How does a protein grip a surface where oily side chains lie among charged ones? Covering oily groups frees water, but covering a charge without supplying a partner costs energy. That is the problem posed by a patch of helices and loops on this target, a probable molybdenum cofactor guanylyltransferase from Bacillota. The binder is a nanobody, whose variable loops are called CDR1, CDR2 and CDR3. Every structure and outcome here is a computer prediction, and none comes from an experiment.

Target sequence: MDKLSLTAVLLAGGDSKRMGTNKAFLALEGRNLVDIVFEKLDSLFSEVIVVTDRLDEFAYLPARVTTDLLNEGEKNALRGIHAGLTLSSHSSCFAVACDMPFLALSLIHCMSRFAGEFDVVVPRIGPYYQPLFAFYNKTTLEVINRQLENKKLKIVDFYSGLRLKEIGEETVRSFDPHMLSFYNINTKEDYLMAKKFYDPGKSALF

Starting nanobody: EVQLVESGGGLVQAGGSLRLSCVASGIDISLLLLAWYRQPPGNERDWVATILKGLTAYADSVKGRFTVSRDNAKNTLYLQMNSLEPEDTATYYCWDRFYKIWGQGTLVTVSS

In silico complex, binder last:
């Protein structure tokens, strides 16, 4: 099956004070979160760029591993998206965090169909966007740069001026009925429940 | 509009049992990732249990004593609390992860 001519940007940076360890290397049935997520992205995207402040720890991945390109200022997810978009060989990038091991590839594939027409393709569940499960076009780079210069670090703050494709709940649930794509692991409680969800033979679906 | 409403709290003696209910409206409960939390008087809200389909996880403090379950026909989540201790005294809340909606809470008081 042919991979999408699009880039995945895997955000593997930041502190995990709530977990006390680097979340990327927490294991589900002997597989690190970052490896689970990377394998899924690599299966669907022709290019994967890993953005991290810990280059040595991720150098084993068969992908481009980089820091963000803004050596000054505070680290944040928007800087990671900026780096991935800047370095991407393709016009649109799927940004995702490494703490989301239950990505539904069919949902991502559905979303990718809009990536050429819109600046942002993003799920919205109730009032909440999923900005780290979303496609960003290179057309967003100018706005991202202004947000970073103005120190407005919430990713969703720049959406109002852009061509936005919202992916509604009905569409999300048609591919991912329990919305586990958005299940991020932030706490020990999250991790305990994630171990119950994980099935290596069905990880693409569950 | 998704809403969660808890009930079944009350006063019970140590060693006793209570069953809490959380009725969901505006969505099929089988689609939700639901949890019970509790807030002891003067303290922060603590995780108790989580359920999705038949998969469950429990805080160590309640494991073996509490059981989370649901009845899809009644669109209701339950928390069966057995062998209650005074330390279980708290307001109990149900919570949905993806809509980030809390119920109003139901008070459980366990007397020694």
């Amino acid at each position: 099956m042919d991979k999408l001519s699009l880039t995945a940007v895997l955000l593997a940076g930041g502190d995990s004070k709530r977990m006390g360890t680097n979340k990327a290397f927490l294991a589900l049935e002997g597989r690190n979160l970052v490896d689970i997520v990377f394998e899924k992205l690599d299966s669907l995207f022709s290019e994967v760029i890993v953005v991290t402040d810990r280059l040595d720890e991720f150098a084993y991945l068969p992908a481009r591993v980089t820091t963000d390109l803004l050596n000054e200022g505070e680290k944040n997810a928007l800087r990671g998206i900026h780096a991935g978009l800047t370095l991407s060989s393709h016009s649109s990038c799927f940004a995702v965090a490494c703490d989301m091991p239950f990505l539904a590839l069919s949902l991502i594939h559905c979303m990718s169909r809009f990536a050429g027409e819109f600046d942002v393709v993003v799920p919205r569940i109730g009032p909440y966007y999923q900005p780290l499960f979303a496609f960003y076009n290179k057309t967003t780079l100018e706005v991202i740069n202004r947000q970073l210069e103005n120190k407005k670090l919430k990713i969703v703050d720049f959406y109002s001026g852009l061509r936005l494709k919202e992916i509604g709940e009905e569409t999300v649930r048609s591919f991912d009925p329990h919305m586990l794509s958005f299940y991020n692991i932030n706490t020990k409680e999250d991790y305990l429940m994630a171990k119950k969800f994980y099935d290596p033979g069905k990880s693409a679906l569950f | 509009e998704v809403q969660l409403v808890e009930s079944g709290g009350g006063l019970v003696q140590a060693g006793g049992s209570l069953r809490l209910s959380c009725v969901a409206s505006g969505i099929d409960i089988s689609l939700l990732l639901l949890a019970w939390y509790r807030q002891p008087p003067g303290n922060e809200r603590d995780w108790v249990a989580t359920i999705l389909k038949g998969l469950t996880a429990y805080a160590d403090s309640v494991k073996g004593r509490f059981t989370v379950s649901r009845d899809n026909a009644k669109n209701t989540l339950y928390l069966q609390m057995n062998s209650l201790e005074p330390e279980d005294t708290a307001t109990y809340y149900c919570w949905d992860r993806f809509y980030k909606i809390w119920g109003q809470g139901t008070l459980v008081t366990v007397s020694s």

Numbering runs sequentially along each chain and follows no antibody scheme. Each round edits the current lead, initially the starting nanobody, and is compared with it. Edited residues belong to the binder, and the residues they touch belong to the target.

## Round 1: positions 30 and 97

Is Ser30Gly + Arg97Ile good or bad for predicted binding? Ser30, in CDR1, only grazes the target's His178. Arg97, in CDR3, rests on Tyr183, hydrogen-bonds to the side chain and backbone of Asn184, and forms a salt bridge with Asp190.

Very bad, the prediction says, so the current lead stays. Gly30 still grazes His178, but Ile97 keeps only Tyr183. The likely cost is that a hydrocarbon side chain offers Asn184 and Asp190 no polar partner.

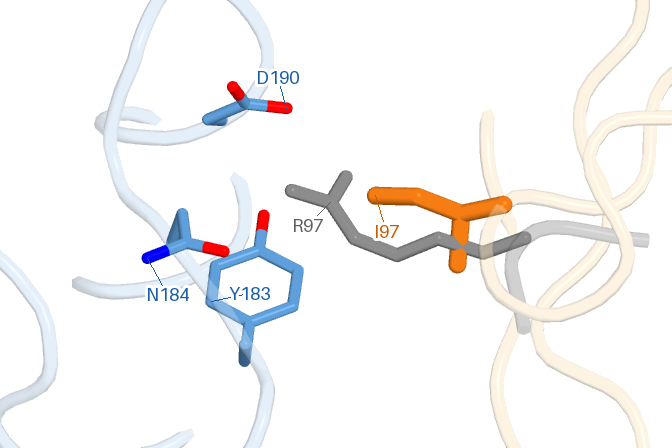
Arg97Ile beside Tyr183, Asn184 and Asp190, with the old side chain in gray, the new one in orange and the target's residues in blue. In every panel, a dashed line is a polar contact in that particular model; the text follows the consensus of the predictions, so the two can differ.

## Round 2: positions 30 and 97

Is Ser30Asp + Arg97Lys likely to make the binder stickier? Again Ser30 skims His178, while Arg97 engages Tyr183, Asn184 and Asp190.

No, predicted binding is about unchanged, and neither edit is kept. Asp30 remains at the fringe. Lys97 loses the bond to Asn184's side chain but holds its backbone, Tyr183 and the salt bridge, suggesting that either long, positive side chain can serve.

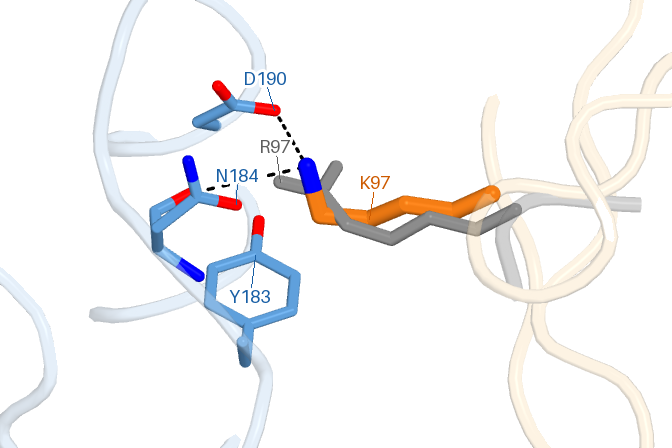
Arg97Lys with the target's Tyr183, Asn184 and Asp190.

## Round 3: positions 52 and 57

Is Leu52Phe + Ala57Val a good idea or a bad one? Both sit in CDR2, where Leu52 lies against the target's His178, Leu180 and Phe197, and Ala57 touches Met193.

A good idea: predicted affinity rises, and this design becomes the current lead. Phe52 keeps the same partners, while Val57 reaches Leu192 and Lys196 as well as Met193. The binder's Phe98 slips off Phe182. Larger nonpolar side chains probably cover this oily patch more fully, though either edit could be responsible.

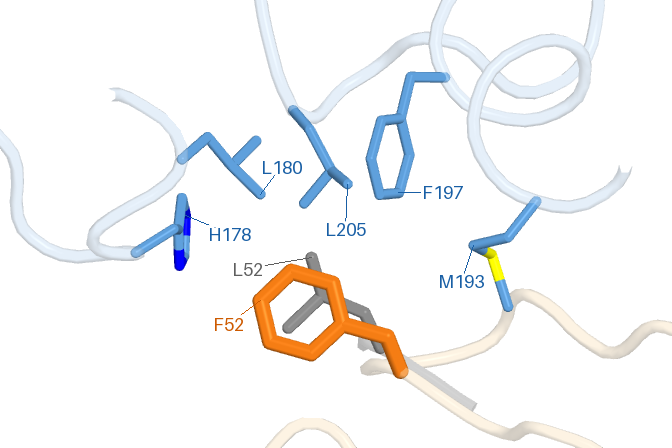
Leu52Phe among the target's His178, Leu180, Met193 and Phe197.

## Round 4: positions 52 and 97

Is modelled binding worse or better with Phe52His + Arg97Lys? Phe52 sits against the target's His178, Leu180 and Phe197, and Arg97 holds Tyr183, Asn184 and Asp190.

Worse, by the prediction, so both edits are dropped. Lys97 preserves arginine's contacts, but His52 leaves its old partners and touches only Phe206. Its smaller, more polar ring is the likelier cause, since lysine was tolerated earlier.

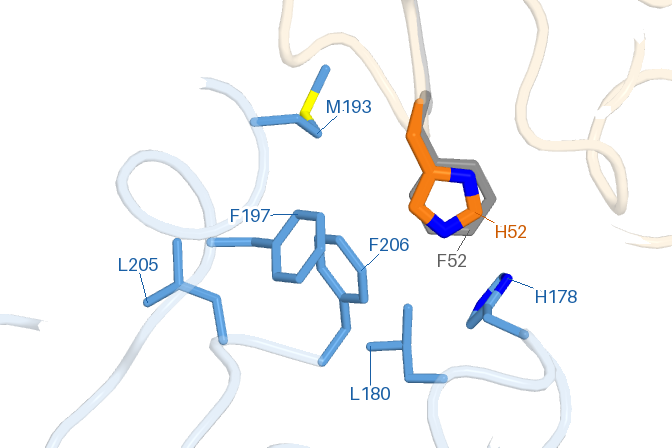
Phe52His with the target's His178, Leu180, Phe197 and Phe206.

## Round 5: positions 57 and 97

Does Val57Asp + Arg97Tyr make the binder less effective? Val57 covers the target's Leu192, Met193 and Lys196, while Arg97 meets Tyr183, Asn184 and Asp190.

Yes, it is predicted to bind far less effectively, and the current lead stands. Asp57 touches only Lys196, and the binder's Trp47 loses Leu192. Tyr97 keeps Tyr183 and Asn184's backbone but cannot form the salt bridge. A new bond from the binder's Thr56 backbone to Lys196 apparently cannot offset the lost oily contacts and charge pair.

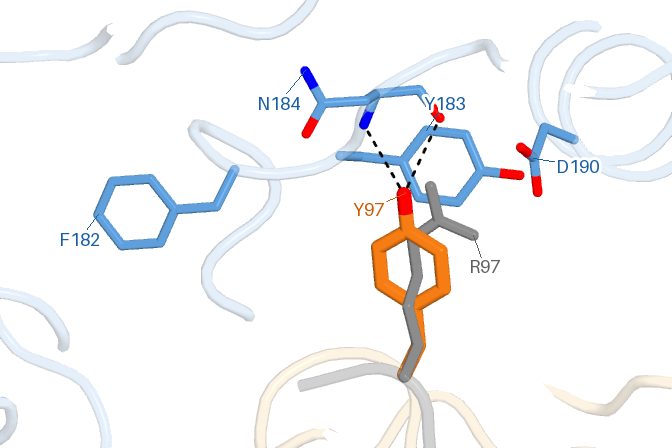
Arg97Tyr near the target's Tyr183, Asn184 and Asp190.

## Round 6: positions 98 and 99

If Phe98Trp + Tyr99Asn were made, would binding suffer? In CDR3, Phe98 leans on the target's Met179. Tyr99 lies over Ile125, Gly126 and Glu169, and hydrogen-bonds to Glu169.

Yes, predicted binding would suffer badly, so the pair is discarded. Trp98 adds His178 and Tyr183, including a bond to His178's backbone, but Asn99 merely brushes its neighbours. Asparagine is probably too short to replace tyrosine's ring and distant hydroxyl.

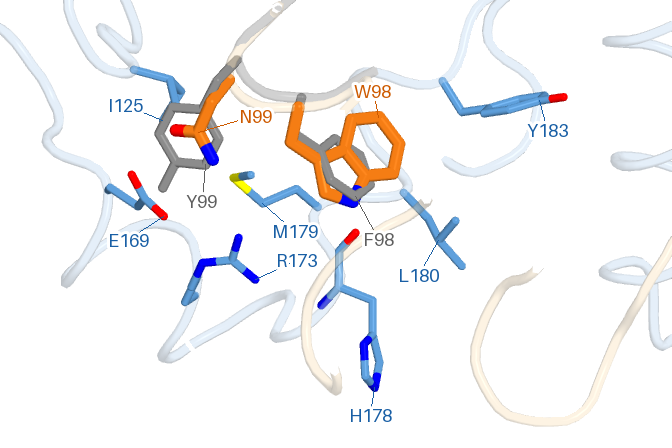
Phe98Trp + Tyr99Asn with the target's Ile125, Glu169, His178, Met179 and Tyr183.

## Round 7: positions 98 and 100

Good or bad for binding: Phe98Trp + Lys100Phe? Phe98 touches the target's Met179, and Lys100, also in CDR3, rests on Tyr128.

Neither, as predicted binding stays about level, and the current lead is retained. Trp98 reaches Met179, Phe182 and Tyr183, and Phe100 stays on Tyr128. Tryptophan thus seems tolerable, which points to Asn99 as the previous round's main problem.

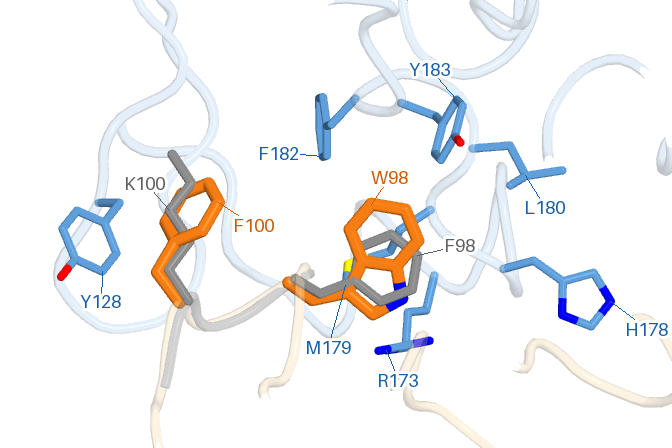
Phe98Trp + Lys100Phe beside the target's Tyr128, Met179, Phe182 and Tyr183.

## Round 8: positions 52 and 55

Is Phe52Leu + Leu55Phe likely to make the binder stickier? Phe52 contacts the target's His178, Leu180 and Phe197, and Leu55, also in CDR2, contacts Met193, Lys196 and Phe197.

No, it is predicted to be less sticky and is set aside. Leu52 loses Leu180 and Phe55 loses Met193, although the binder's Phe98 regains Phe182 and its Tyr99 bonds to Arg173. The ring may fit better at 52 than at 55, but the two effects cannot be separated.

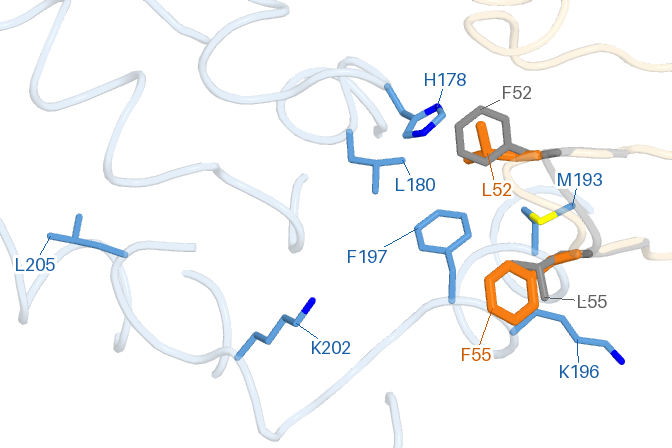
Phe52Leu + Leu55Phe among the target's His178, Leu180, Met193, Lys196 and Phe197.

## Round 9: positions 31 and 55

Good idea or bad idea: Leu31Trp + Leu55Phe? Leu31, in CDR1, lies against the target's Arg173, and Leu55 against Met193, Lys196 and Phe197.

A bad idea, with a steep drop in predicted binding, so nothing carries forward. Trp31 adds Met179, Phe55 keeps leucine's partners, and the binder's Phe52 gains Met193. These contacts do not explain the decline, though both designs with Phe55 fare poorly.

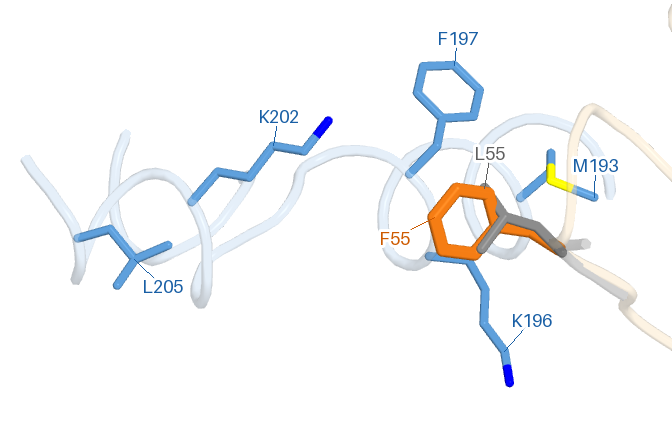
Leu55Phe against the target's Met193, Lys196 and Phe197.

## Round 10: positions 52 and 53

Is binding expected to be worse or better with Phe52Val + Lys53Tyr? Phe52 meets the target's His178, Leu180 and Phe197, while its CDR2 neighbour Lys53 touches His178 and Leu205.

Much worse in the prediction, leaving the current lead in place. Val52 touches Met193 and Phe197, leaving His178 and Leu180 to Tyr53, and the binder's Tyr99 no longer rests against Glu169. Valine is plausibly too small to span the patch, though Tyr53 may share the blame.

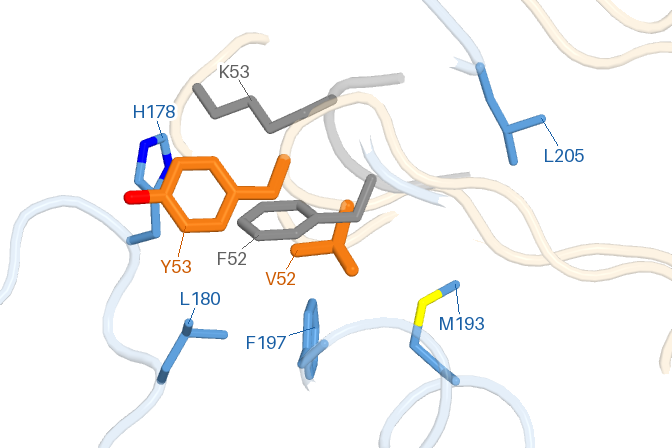
Phe52Val + Lys53Tyr with the target's His178, Leu180, Met193, Phe197 and Leu205.

## Round 11: positions 53 and 97

Does Lys53Met + Arg97Lys make the binder less effective? Lys53 touches the target's His178 and Leu205, and Arg97 engages Tyr183, Asn184 and Asp190.

No, it is predicted to bind more effectively and becomes the current lead. Met53 trades Leu205 for Phe197, and Lys97 keeps all of arginine's interactions. The binder's Tyr37 gains a hydrogen bond to Glu189, its Phe52 gains Met193, and its Phe98 gains Tyr183. Uncharged, flexible methionine may suit the oily patch better than lysine, but neither edit is tested alone.

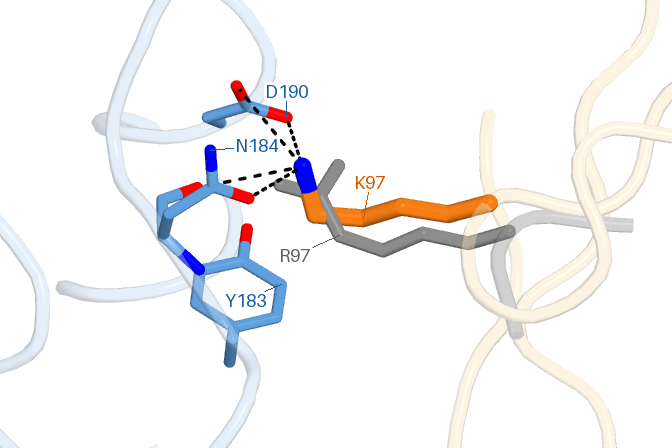
Arg97Lys alongside the target's Tyr183, Asn184 and Asp190.

## Round 12: positions 55 and 98

Would binding suffer with Leu55Ile + Phe98Tyr? Leu55 now touches the target's Met193, Lys196, Phe197 and Lys202, and Phe98 touches Met179 and Tyr183.

Yes, predicted binding would suffer, so neither edit stays. Ile55 loses Lys202. Tyr98 bonds to the backbones of His178 and Met179 but leaves Tyr183, and the binder's Tyr37 and Tyr99 also lose contacts. Satisfying the new hydroxyl may pull CDR3 out of position.

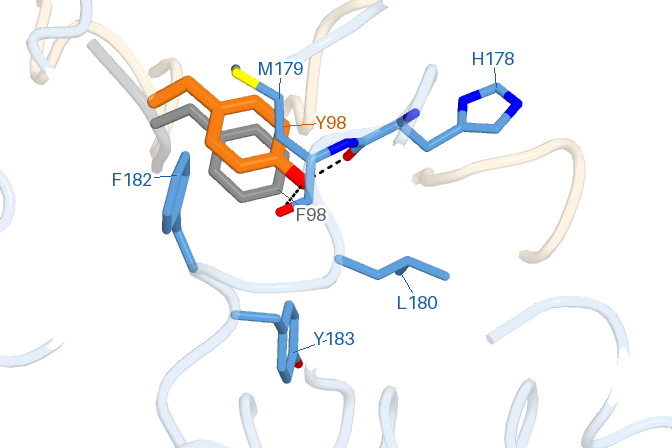
Phe98Tyr near the target's His178, Met179 and Tyr183.

## Round 13: positions 50 and 98

Is Thr50Leu + Phe98Trp good or bad for binding? Thr50, in CDR2, sits against the target's Met193, and Phe98 against Met179 and Tyr183.

Very bad for predicted binding, and the current lead is unchanged. Leu50 keeps Met193 and Trp98 adds Phe182, but the binder's Tyr99 loses its close fit to Glu169 and its bond to Arg173. Since Trp98 was tolerated in an earlier design, crowding by Leu50 is a possible, unproven cause.

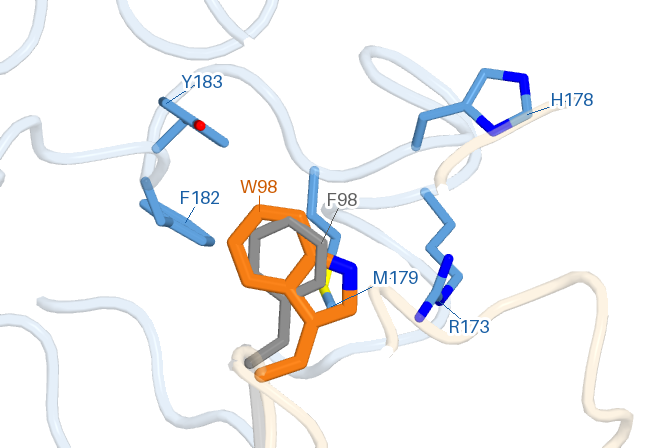
Phe98Trp with the target's Met179, Phe182 and Tyr183.

## Round 14: positions 98 and 99

Is Phe98Leu + Tyr99Val likely to make the binder stickier? Phe98 touches the target's Met179 and Tyr183. Tyr99 covers Ile125, Gly126 and Glu169, and hydrogen-bonds to Glu169 and Arg173.

No, it is predicted to be far less sticky and is not kept. Leu98 holds both partners, but Val99 makes only glancing contacts and neither hydrogen bond. As with asparagine, a short side chain at 99 seems unable to do tyrosine's job.

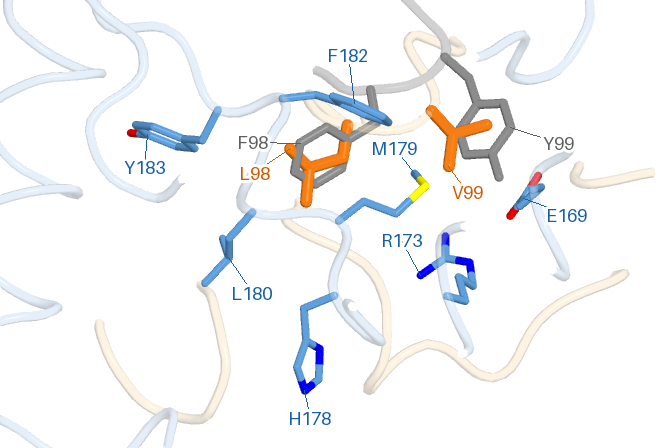
Phe98Leu + Tyr99Val among the target's Glu169, Arg173, Met179 and Tyr183.

## Round 15: positions 55 and 100

Is Leu55Gly + Lys100Arg a good idea or a bad one? Leu55 lies against the target's Met193, Lys196, Phe197 and Lys202, and Lys100 against Tyr128.

A bad idea, as predicted binding drops, and the current lead stays. Arg100 keeps Tyr128, but Gly55 only skims Met193, and the binder's Met53 shifts from Phe197 to Leu180. Removing leucine's side chain probably leaves the oily surface uncovered.

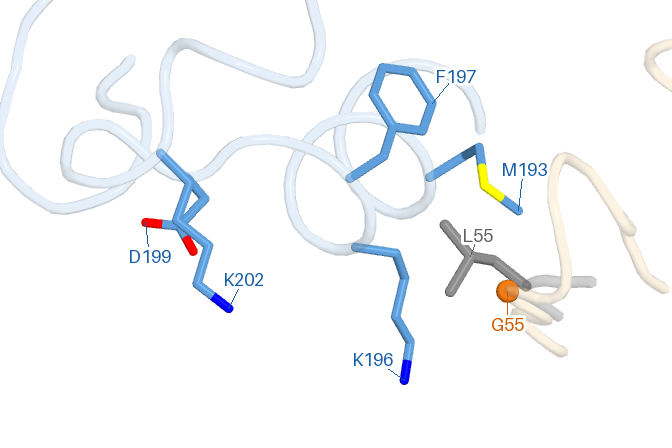
Leu55Gly beside the target's Met193, Lys196, Phe197 and Lys202.

## What the target wants

The best design comes from round 11 and carries Leu52Phe + Lys53Met + Ala57Val + Arg97Lys. It is predicted to bind far better than the starting nanobody, with a confidently modelled interface.

Final nanobody: EVQLVESGGGLVQAGGSLRLSCVASGIDISLLLLAWYRQPPGNERDWVATIFMGLTVYADSVKGRFTVSRDNAKNTLYLQMNSLEPEDTATYYCWDKFYKIWGQGTLVTVSS

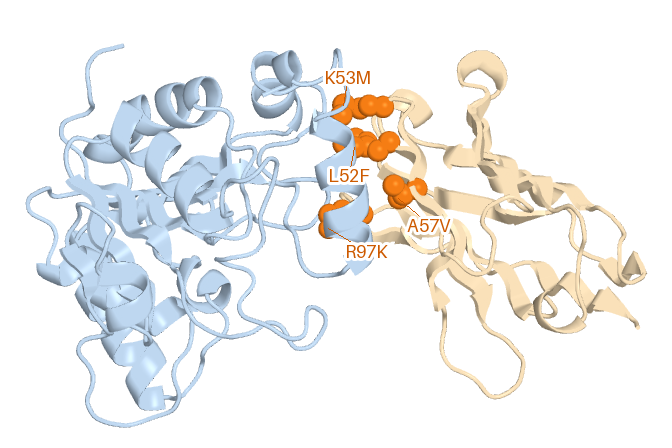
The whole final complex, with the target in pale blue, the binder in pale orange and side chains that differ from the start as orange spheres.

The predictions favor a nonpolar CDR2 over the target's His178, Leu180, Leu192, Met193 and Phe197, with phenylalanine at binder position 52, methionine at 53, leucine at 55 and valine at 57. In CDR3 they favor lysine or arginine at 97, to pair with the target's Asn184 and Asp190, and tyrosine at 99, to cover Ile125 and bond to Glu169 and Arg173. Phenylalanine suits 98, while 30 and 100 appear more forgiving. The binder's framework contributes Tyr37 and Trp47, near the target's Glu189.

Because the edits come in pairs, the cautions are inferences. The predictions argue against losing the charge at 97, shortening 99, shrinking 52, placing an acid at 57, or replacing leucine at 55. Extra bulk at 31 or 50 is also suspect, and added contacts alone do not ensure better predicted binding.